Substitutions in a minibinder directed at a GRAM domain-containing protein

The target is a GRAM domain-containing protein from Bacteroidota, and the sequence used may be a single domain of it. The starting design is an 86-residue minibinder. All structures and outcomes below come from computational prediction, and none has been tested experimentally.

Target sequence: MLTPDEHIEIEDTTNLWRGIEAVGGKLYLTNKKLVFKPHKLNIQKGQINIHYNNITEIRKRKTAKVIDNGIQIKTHDGNEFNFVINEREKWIEKLNNKIK

Starting binder sequence: DDDLSLRSWRLERKEREIDDDGDEVMRIVVAAILEEDGEPVPVRFTFRYNPDTATIEGLKVDANRSLSEASVRMMAIALAIKLANQ

Predicted starting complex, target first:
């Protein structure tokens, strides 16, 4: 859920990989955080918010070991988020600018 | 067991269609060579991909051996996202 002074800068359809689970949804880059909204949203468990100041690492990841469409985001609490997304260079550039 | 990887692939078919729910999806057929423990495994993926949700449905995998369902599904999704933009 966005706050009144929060706005979306870019968005795209993505697939989030966590363990053996692959979840389709939308990824939003806002002025405050990265938001993943699963296609089948459950209010209590569906939406993932990653505040920029919690991100420790952003890396390119090869999906299925050969496909260059993955981004891995690590956070201070030890969580990892693996997104499969188009135009990953655009997303990485925007994210890097937010975490400076 | 996640030692399964994708060695090569070739897109055989990508066609737009309307599914039973009225959604626009892509019917995708891919011939691929997977690698399991250094051994090549020829496979053929057939599925429908929804580009609005980044999900697949109706996954059929034709192979000459039993493969991890989770692994082949993840490969199909990764291929779908890459190939939908071509």
């Amino acid at each position: 859920m966005l706050t009144p002074d929060e706005h979306i800068e870019i968005e795209d359809t993505t697939n989030l990989w966590r363990g053996i689970e692959a979840v389709g949804g939308k990824l939003y880059l806002t002025n405050k955080k990265l938001v993943f909204k699963p296609h089948k949203l459950n209010i209590q468990k569906g939406q993932i918010n990653i505040h920029y100041n919690n991100i420790t690492e952003i890396r390119k990841r090869k999906t299925a070991k050969v496909i260059d469409n993955g981004i891995q985001i690590k956070t201070h609490d030890g969580n990892e988020f693996n997104f499969v997304i188009n135009e990953r260079e655009k997303w990485i550039e925007k994210l890097n600018n937010k975490i400076k | 067991d996640d030692d399964l990887s994708l060695r090569s692939w070739r897109l055989e078919r990508k066609e737009r269609e309307i599914d039973d729910d009225g959604d626009e999806v892509m019917r995708i057929v891919v011939a691929a060579i997977l690698e399991e423990d250094g051994e090549p495994v020829p496979v053929r993926f057939t599925f429908r991909y929804n580009p609005d949700t980044a999900t697949i449905e109706g996954l059929k995998v034709d192979a000459n051996r039993s493969l991890s369902e989770a692994s082949v599904r993840m490969m199909a999704i990764a291929l779908a996202i890459k190939l939908a933009n071509q």

The site combines target strands, which carry Thr13 to Asn15, Trp17, Gly25 and Val84, with loops that carry His39, Thr63 to Ile67, Asn69 and Asn86. At the start, the binder's first strand lies against target Lys65, Val66 and Ile67. Binder Thr53 and Ala54, where a loop enters the fourth strand, meet target Thr13 to Asn15, Gly25 and His39. The binder's helix, from Met74 to Asn85, spans the surface between these patches. Substitutions always refer to the binder, and each candidate is built on and compared with the best design so far, the incumbent.

(1) The A78S variant is predicted to bind the target more avidly than the starting design. Binder Ala78, in the helix, rests against target Trp17 and Thr63 and has a backbone hydrogen bond with Asn69. Serine keeps the Trp17 contact and the backbone bond, and adds hydrogen bonds to Thr63 and Asn69. Its hydroxyl probably satisfies these polar neighbours at little cost in space. Elsewhere, binder Leu6 gains a backbone-to-backbone bond with target Ala64, and binder Ile81 reaches target Ile85. A78S is carried forward.

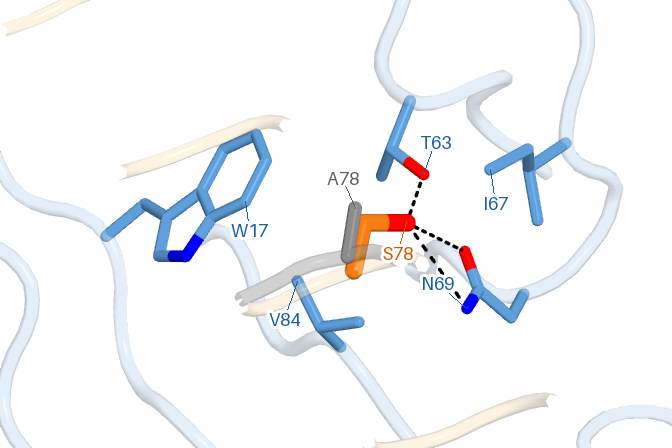
A78S beside target Trp17, Thr63 and Asn69, with the old side chain in gray, the new one in orange and target residues in blue. The close-ups each come from a single predicted structure, whose polar contacts are dashed; the discussion ignores those that don't recur across predictions.

(2) With N85Q, predicted binding stays put. In the incumbent, binder Asn85, near the end of the helix, only grazes target Asn86. The longer glutamine makes fuller contact with the same residue, but this contact at the rim appears to add little. The incumbent is unchanged.

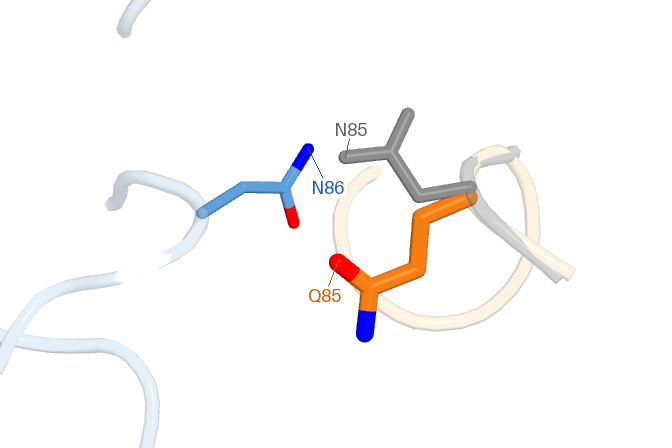
N85Q beside target Asn86.

(3) L6M/D52E may render the binder more potent than the incumbent, according to the prediction. In the first strand, Met6 retains leucine's backbone bond with target Ala64 and its contacts with Val66 and Ile67, though it no longer rests against Ala64. Binder Asp52, in a loop, brushes target Thr13 and Lys26, whereas glutamate brushes only Thr13. The helix contacts also change: binder Met75 meets target Ala64, and binder Ser78 exchanges its Trp17 contact and one hydrogen bond to Asn69 for packing against Thr63 and Ile67. Flexible methionine may let the hydrophobic loop settle better, but neither substitution is tested alone. Both are carried forward.

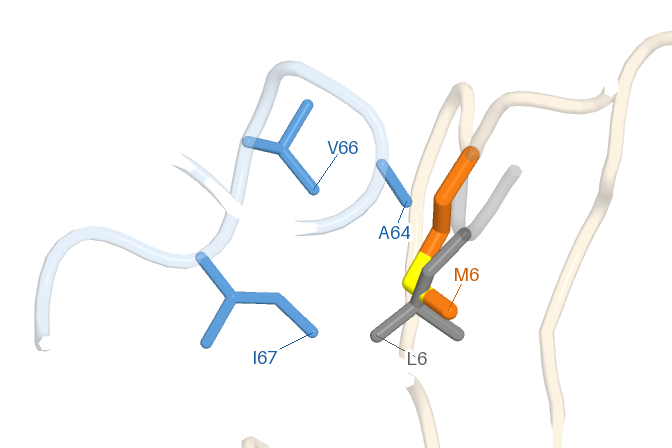
L6M beside target Ala64, Val66 and Ile67.

(4) The A54G/N85E variant is expected to bind far less avidly than the incumbent. Glycine keeps the backbone bond that binder Ala54 makes with target Asn15 but loses its contacts with Thr13 and Thr14. Binder Glu85 touches target Asn86 much as asparagine does. Removing a fitted methyl group and loosening the strand is a plausible cause, although the new negative charge may also contribute. The pair is discarded.

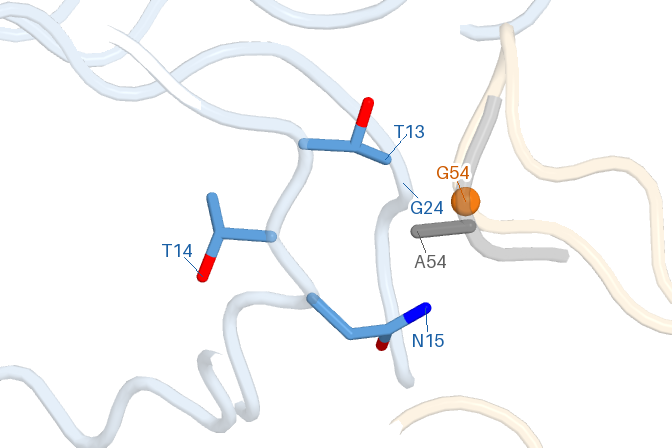
A54G beside target Thr13, Thr14 and Asn15.

(5) With A54L/I81Y, predicted binding falls sharply. In the incumbent, binder Ala54 fits against target Thr13 and Thr14, and binder Ile81 against target Val84 and Ile85. The candidate cannot be placed reliably on the target, so its contacts are unknown. Both replacements are bulkier and either could obstruct the interface. Neither is kept.

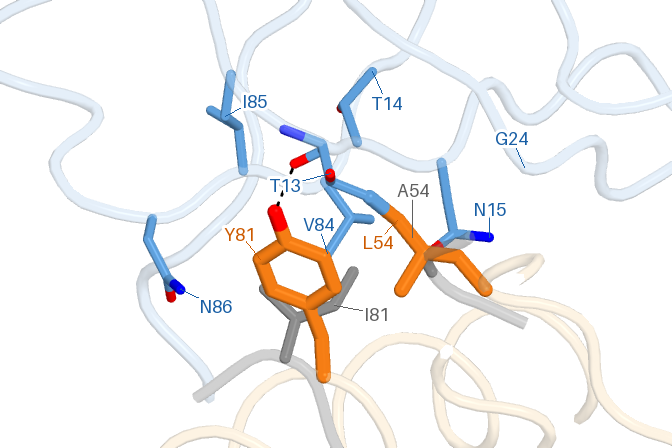
A54L/I81Y with target Thr13 to Asn15 and Val84 to Asn86.

(6) W9Y is predicted to make the binder more potent than the incumbent. Binder Trp9, in the first strand, touches target Ile67 in the starting design but has no consistent partner in the incumbent. Tyrosine lies against target Val66, and binder Met74 gains contact with target Ala22. The smaller aromatic ring seems to fit better beside the hydrophobic loop. W9Y is carried forward, joining A78S and L6M/D52E.

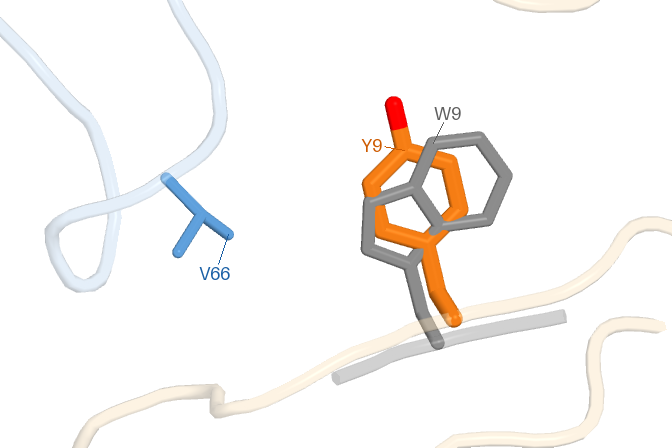
W9Y beside target Val66.

(7) The T53N/K82Q variant is predicted to bind less avidly than the incumbent. Binder Asn53 keeps threonine's backbone pairing with target Gly25 and its contact with His39, and adds a hydrogen bond to His39. Binder Lys82, in the helix, lightly touches target Ile67, Asn69 and Asn86, while glutamine lightly touches Ile67, Asp68 and Asn69. Binder Pro51 loses a backbone bond with target Thr13, and binder Met74 loses target Ala22. This candidate alone cannot separate the two substitutions, and neither is kept.

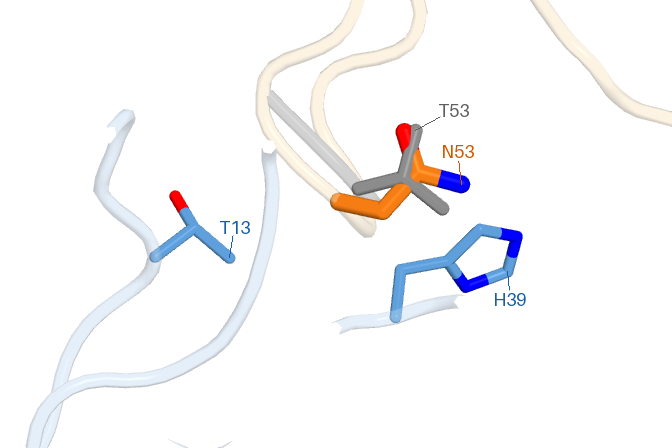
T53N beside target Thr13 and His39.

(8) With M74P, modelled binding goes down. Binder Met74 lies across target Trp17 and Ala22, whereas proline reaches only Trp17. The backbone bond between binder Pro51 and target Thr13 also disappears. Proline is nonpolar but short, so it probably covers too little of this patch, and it may also strain the helix. Methionine stays.

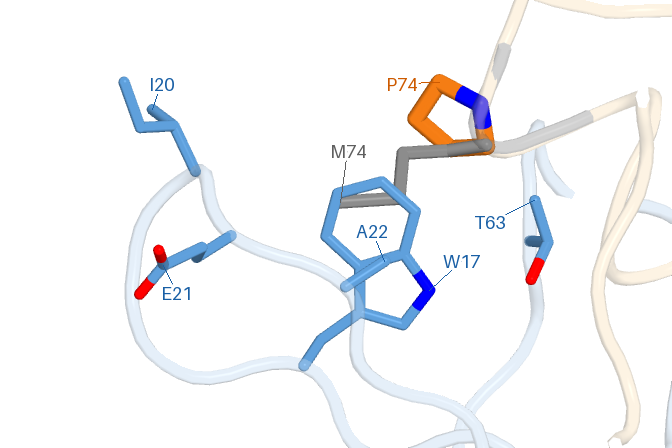
M74P beside target Trp17 and Ala22.

(9) A54H/L79Y is expected to leave the binder far less potent than the incumbent. The substitutions replace binder Ala54, against target Thr13 and Thr14, and binder Leu79, which contacts target Ile67 from the helix. No dependable bound arrangement emerges. Crowding at position 54 would agree with candidate 5, but the tyrosine could be disruptive too. The incumbent stands.

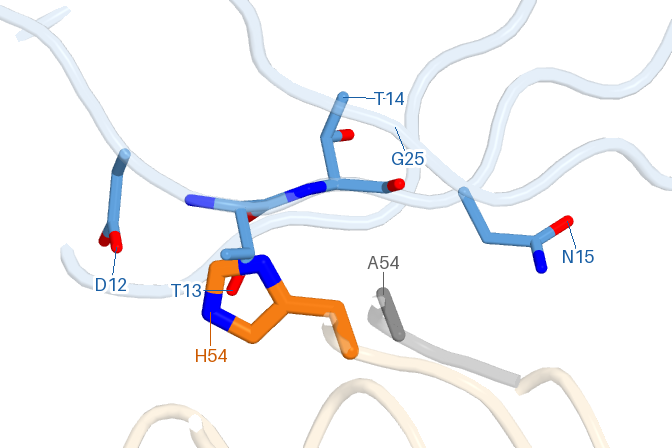
A54H, with the variant laid onto the earlier design's pose, beside target Thr13, Thr14 and Asn15.

(10) The S5D/E17D variant is predicted to bind about as well as the incumbent. Binder Ser5 touches target Lys65, and aspartate adds a salt bridge to that contact. Binder residue 17, also in the first strand, has no lasting target contact as either glutamate or aspartate. The salt bridge may be too exposed to water to yield a net gain. The pair is not adopted.

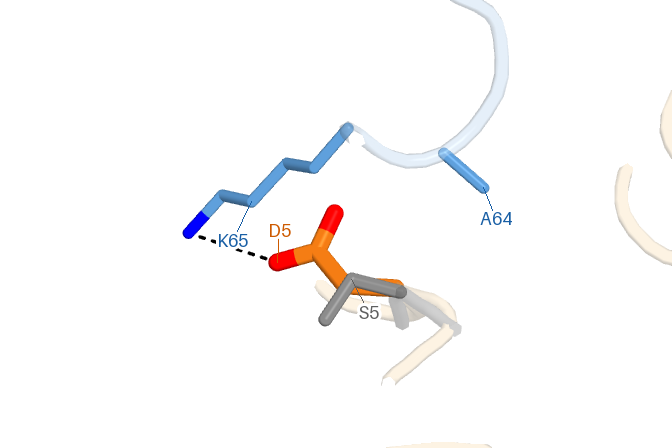
S5D beside target Ala64 and Lys65.

(11) With I77S, predicted binding drops steeply. Binder Ile77, in the helix, presses against target Asn15, but serine only skims Asn15 and Ala22. The backbone bonds from binder Pro51 to target Thr13 and from binder Thr53 to target Gly25 are lost, as is the contact between binder Met6 and target Ile67. Binder Ala54 gains target Gly24, and binder Ser78 regains its earlier links to target Trp17 and Asn69, without making up the loss. Isoleucine's bulk apparently helps seat the neighbouring binder loop, and it stays.

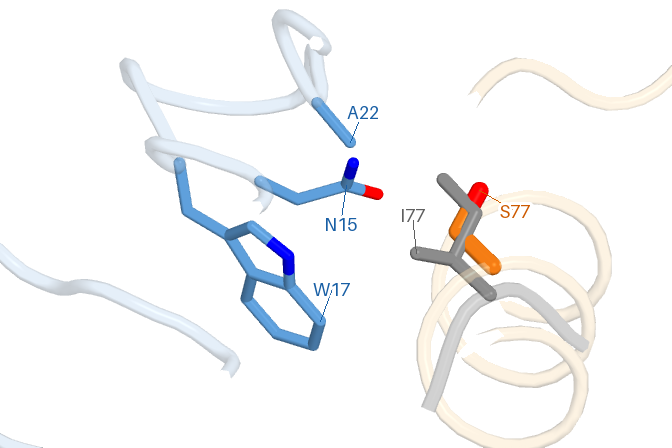
I77S beside target Asn15, Trp17 and Ala22.

(12) T53N alone is predicted to leave the binder about as potent as the incumbent. Asparagine again preserves the backbone pairing with target Gly25 and adds a hydrogen bond to the existing His39 contact. That bond may simply replace one with water. The result points to K82Q as the likelier cause of the decline in candidate 7. Threonine is retained.

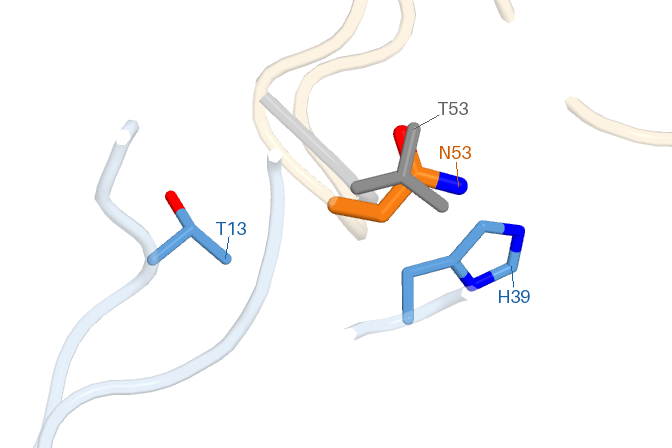
T53N beside target Thr13 and His39.

(13) The S5D variant is expected to bind about as avidly as the incumbent. Binder Asp5 again turns serine's simple contact with target Lys65 into a salt bridge. With E17D absent the outcome is the same, so that substitution is unlikely to have masked a benefit in candidate 10. Serine is retained.

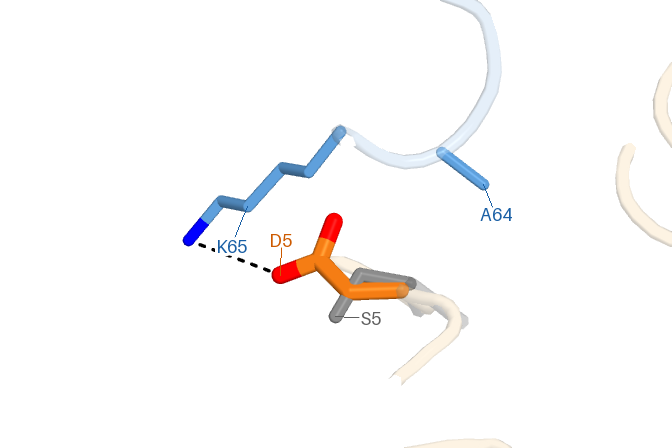
S5D beside target Ala64 and Lys65.

(14) With M74N, predicted binding goes down by a large margin. Methionine's contacts with target Trp17 and Ala22 give way to glancing ones with Trp17, Arg61 and Thr63, and binder Ile81 loses a backbone bond with target Asn86. Proline, which still rests against Trp17, does less harm. Together the two results suggest that position 74 needs both nonpolar character and reach. M74N is discarded.

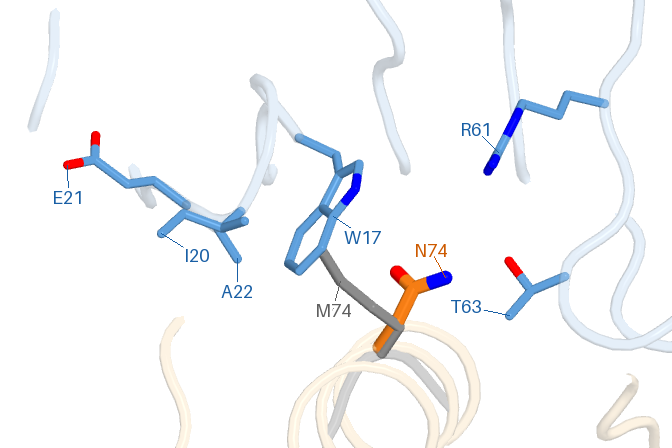
M74N beside target Trp17, Ala22, Arg61 and Thr63.

(15) S5D/K82Q is predicted to render the binder less potent than the incumbent. Binder Asp5 forms its salt bridge with target Lys65, binder Gln82 again grazes target Ile67, Asp68 and Asn69, and the backbone bond between binder Ile81 and target Asn86 is lost. S5D and T53N each make little difference alone, yet each fares worse with K82Q, which implicates the loss of lysine. Its light contacts explain little, although a positive charge near target Asp68 may help. The incumbent stands.

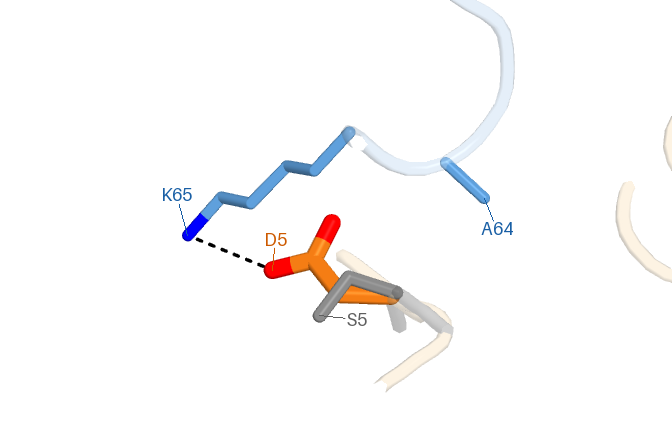
S5D beside target Ala64 and Lys65.

(16) The I81L variant is predicted to bind much less avidly than the incumbent. Leucine keeps isoleucine's contact with target Val84 and the backbone bond with Asn86 but loses target Ile85. Binder Pro51 also loses its bond with target Thr13, and binder Met74 its contact with target Ala22. The two side chains are isomers, so shape is the probable issue, with isoleucine's branch near the backbone fitting better. I81L is discarded.

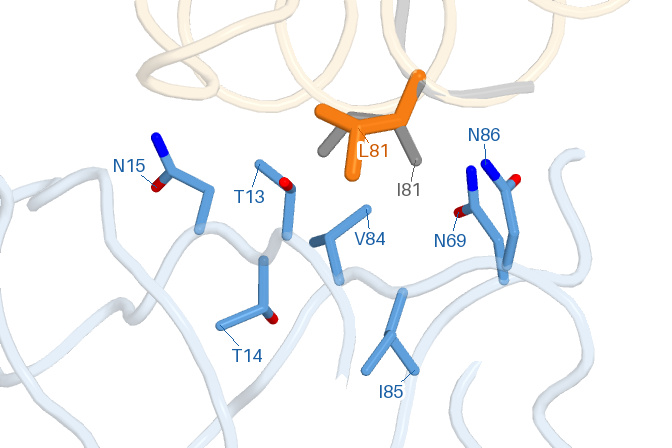
I81L beside target Val84, Ile85 and Asn86.

(17) With T53H/A54H, expected binding falls a long way. Binder Thr53 and Ala54 normally hold backbone bonds with target Gly25 and Asn15, but the model finds no convincing placement for the double histidine variant. Adjacent rings may prevent the close approach these bonds require. Every candidate that alters Ala54 fares far worse, though each also carries a second substitution. Neither histidine is kept.

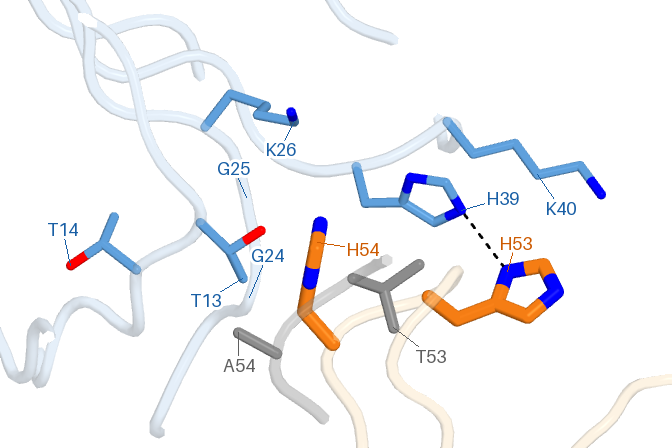
T53H/A54H with target Thr13, Thr14, Gly25 and His39.

(18) S78N may render the binder far less potent than the incumbent, as modelled. Asparagine retains serine's hydrogen bond and packing with target Thr63 and the backbone bond with Asn69, but touches Val84 in place of Ile67. Binder Met6 also loses target Ile67, and binder Met74 loses target Ala22. Since serine improves on alanine, this position appears to reward a polar group only when it is small. Serine stays.

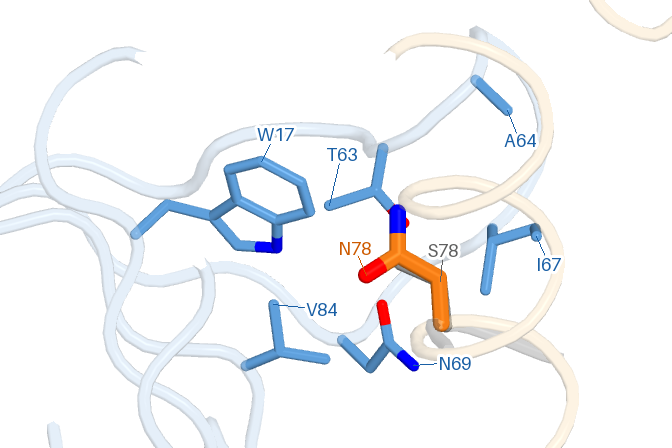
S78N beside target Thr63, Ile67, Asn69 and Val84.

(19) The I77H variant is predicted to bind far less avidly than the incumbent. Where isoleucine presses against target Asn15, histidine hydrogen-bonds to it and reaches Trp17 and Ala22. Binder Ala54 and Ala70 gain target Gly24 and Ile20, respectively. However, as with I77S, the binder's backbone bonds to target Thr13 and Gly25 are lost, and binder Ala54 also leaves target Thr13. The new contacts seem to come at the cost of a displaced loop, and I77H is discarded.

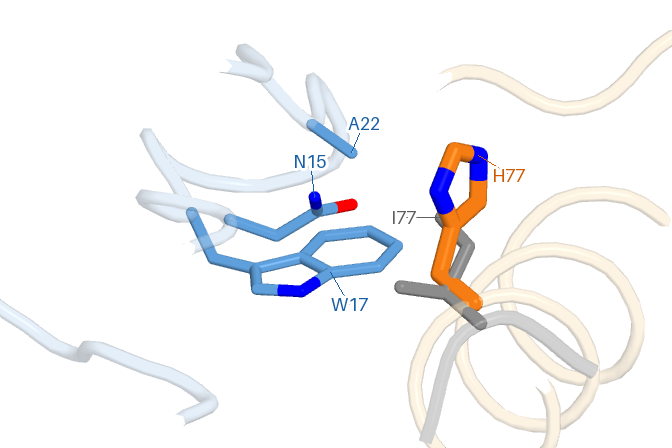
I77H beside target Asn15, Trp17 and Ala22.

The best design overall is candidate 6, which carries L6M/W9Y/D52E/A78S. It is predicted to bind far better than the starting design, and its interface is modelled with confidence.

Final binder sequence: DDDLSMRSYRLERKEREIDDDGDEVMRIVVAAILEEDGEPVPVRFTFRYNPETATIEGLKVDANRSLSEASVRMMAISLAIKLANQ

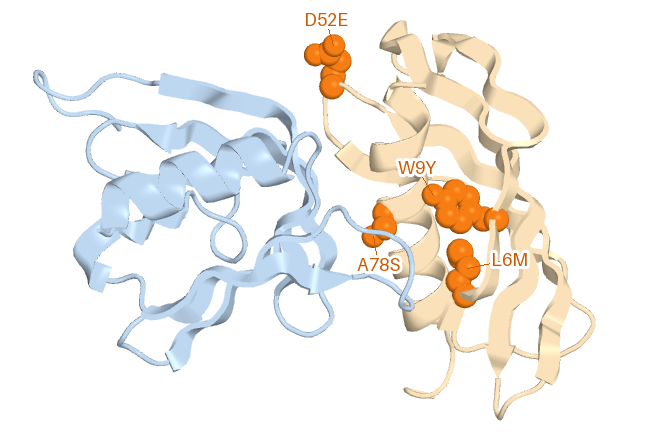
The whole final complex, with the target in pale blue, the binder in pale orange and the side chains that differ from the start as orange spheres.

For this target, the predictions favor a binder helix with closely fitted side chains. Position 74 suits a long nonpolar residue over target Trp17 and Ala22. Isoleucine is preferred at 77, against target Asn15, and at 81, against target Val84 and Ile85. Position 78 suits a small hydrogen-bonding residue beside target Thr63, and lysine appears worth keeping at 82. The target loop from Ala64 to Ile67 is covered by binder Met6, Tyr9, Met75 and Leu79, with tyrosine preferred to tryptophan at 9. Binder Pro51, Thr53 and Ala54 supply backbone bonds to target Thr13, Gly25 and Asn15, and the paired substitutions suggest keeping alanine at 54.

The predictions disfavor shortening residue 74, replacing either isoleucine with polar residues or other shapes of the kinds tried, enlarging Ser78 and, less certainly, adding bulk at 54. Extra polar contacts from binder positions 5, 53 and 85 bring no clear predicted gain, and new contacts are a poor trade when they disturb the backbone bonds already in place.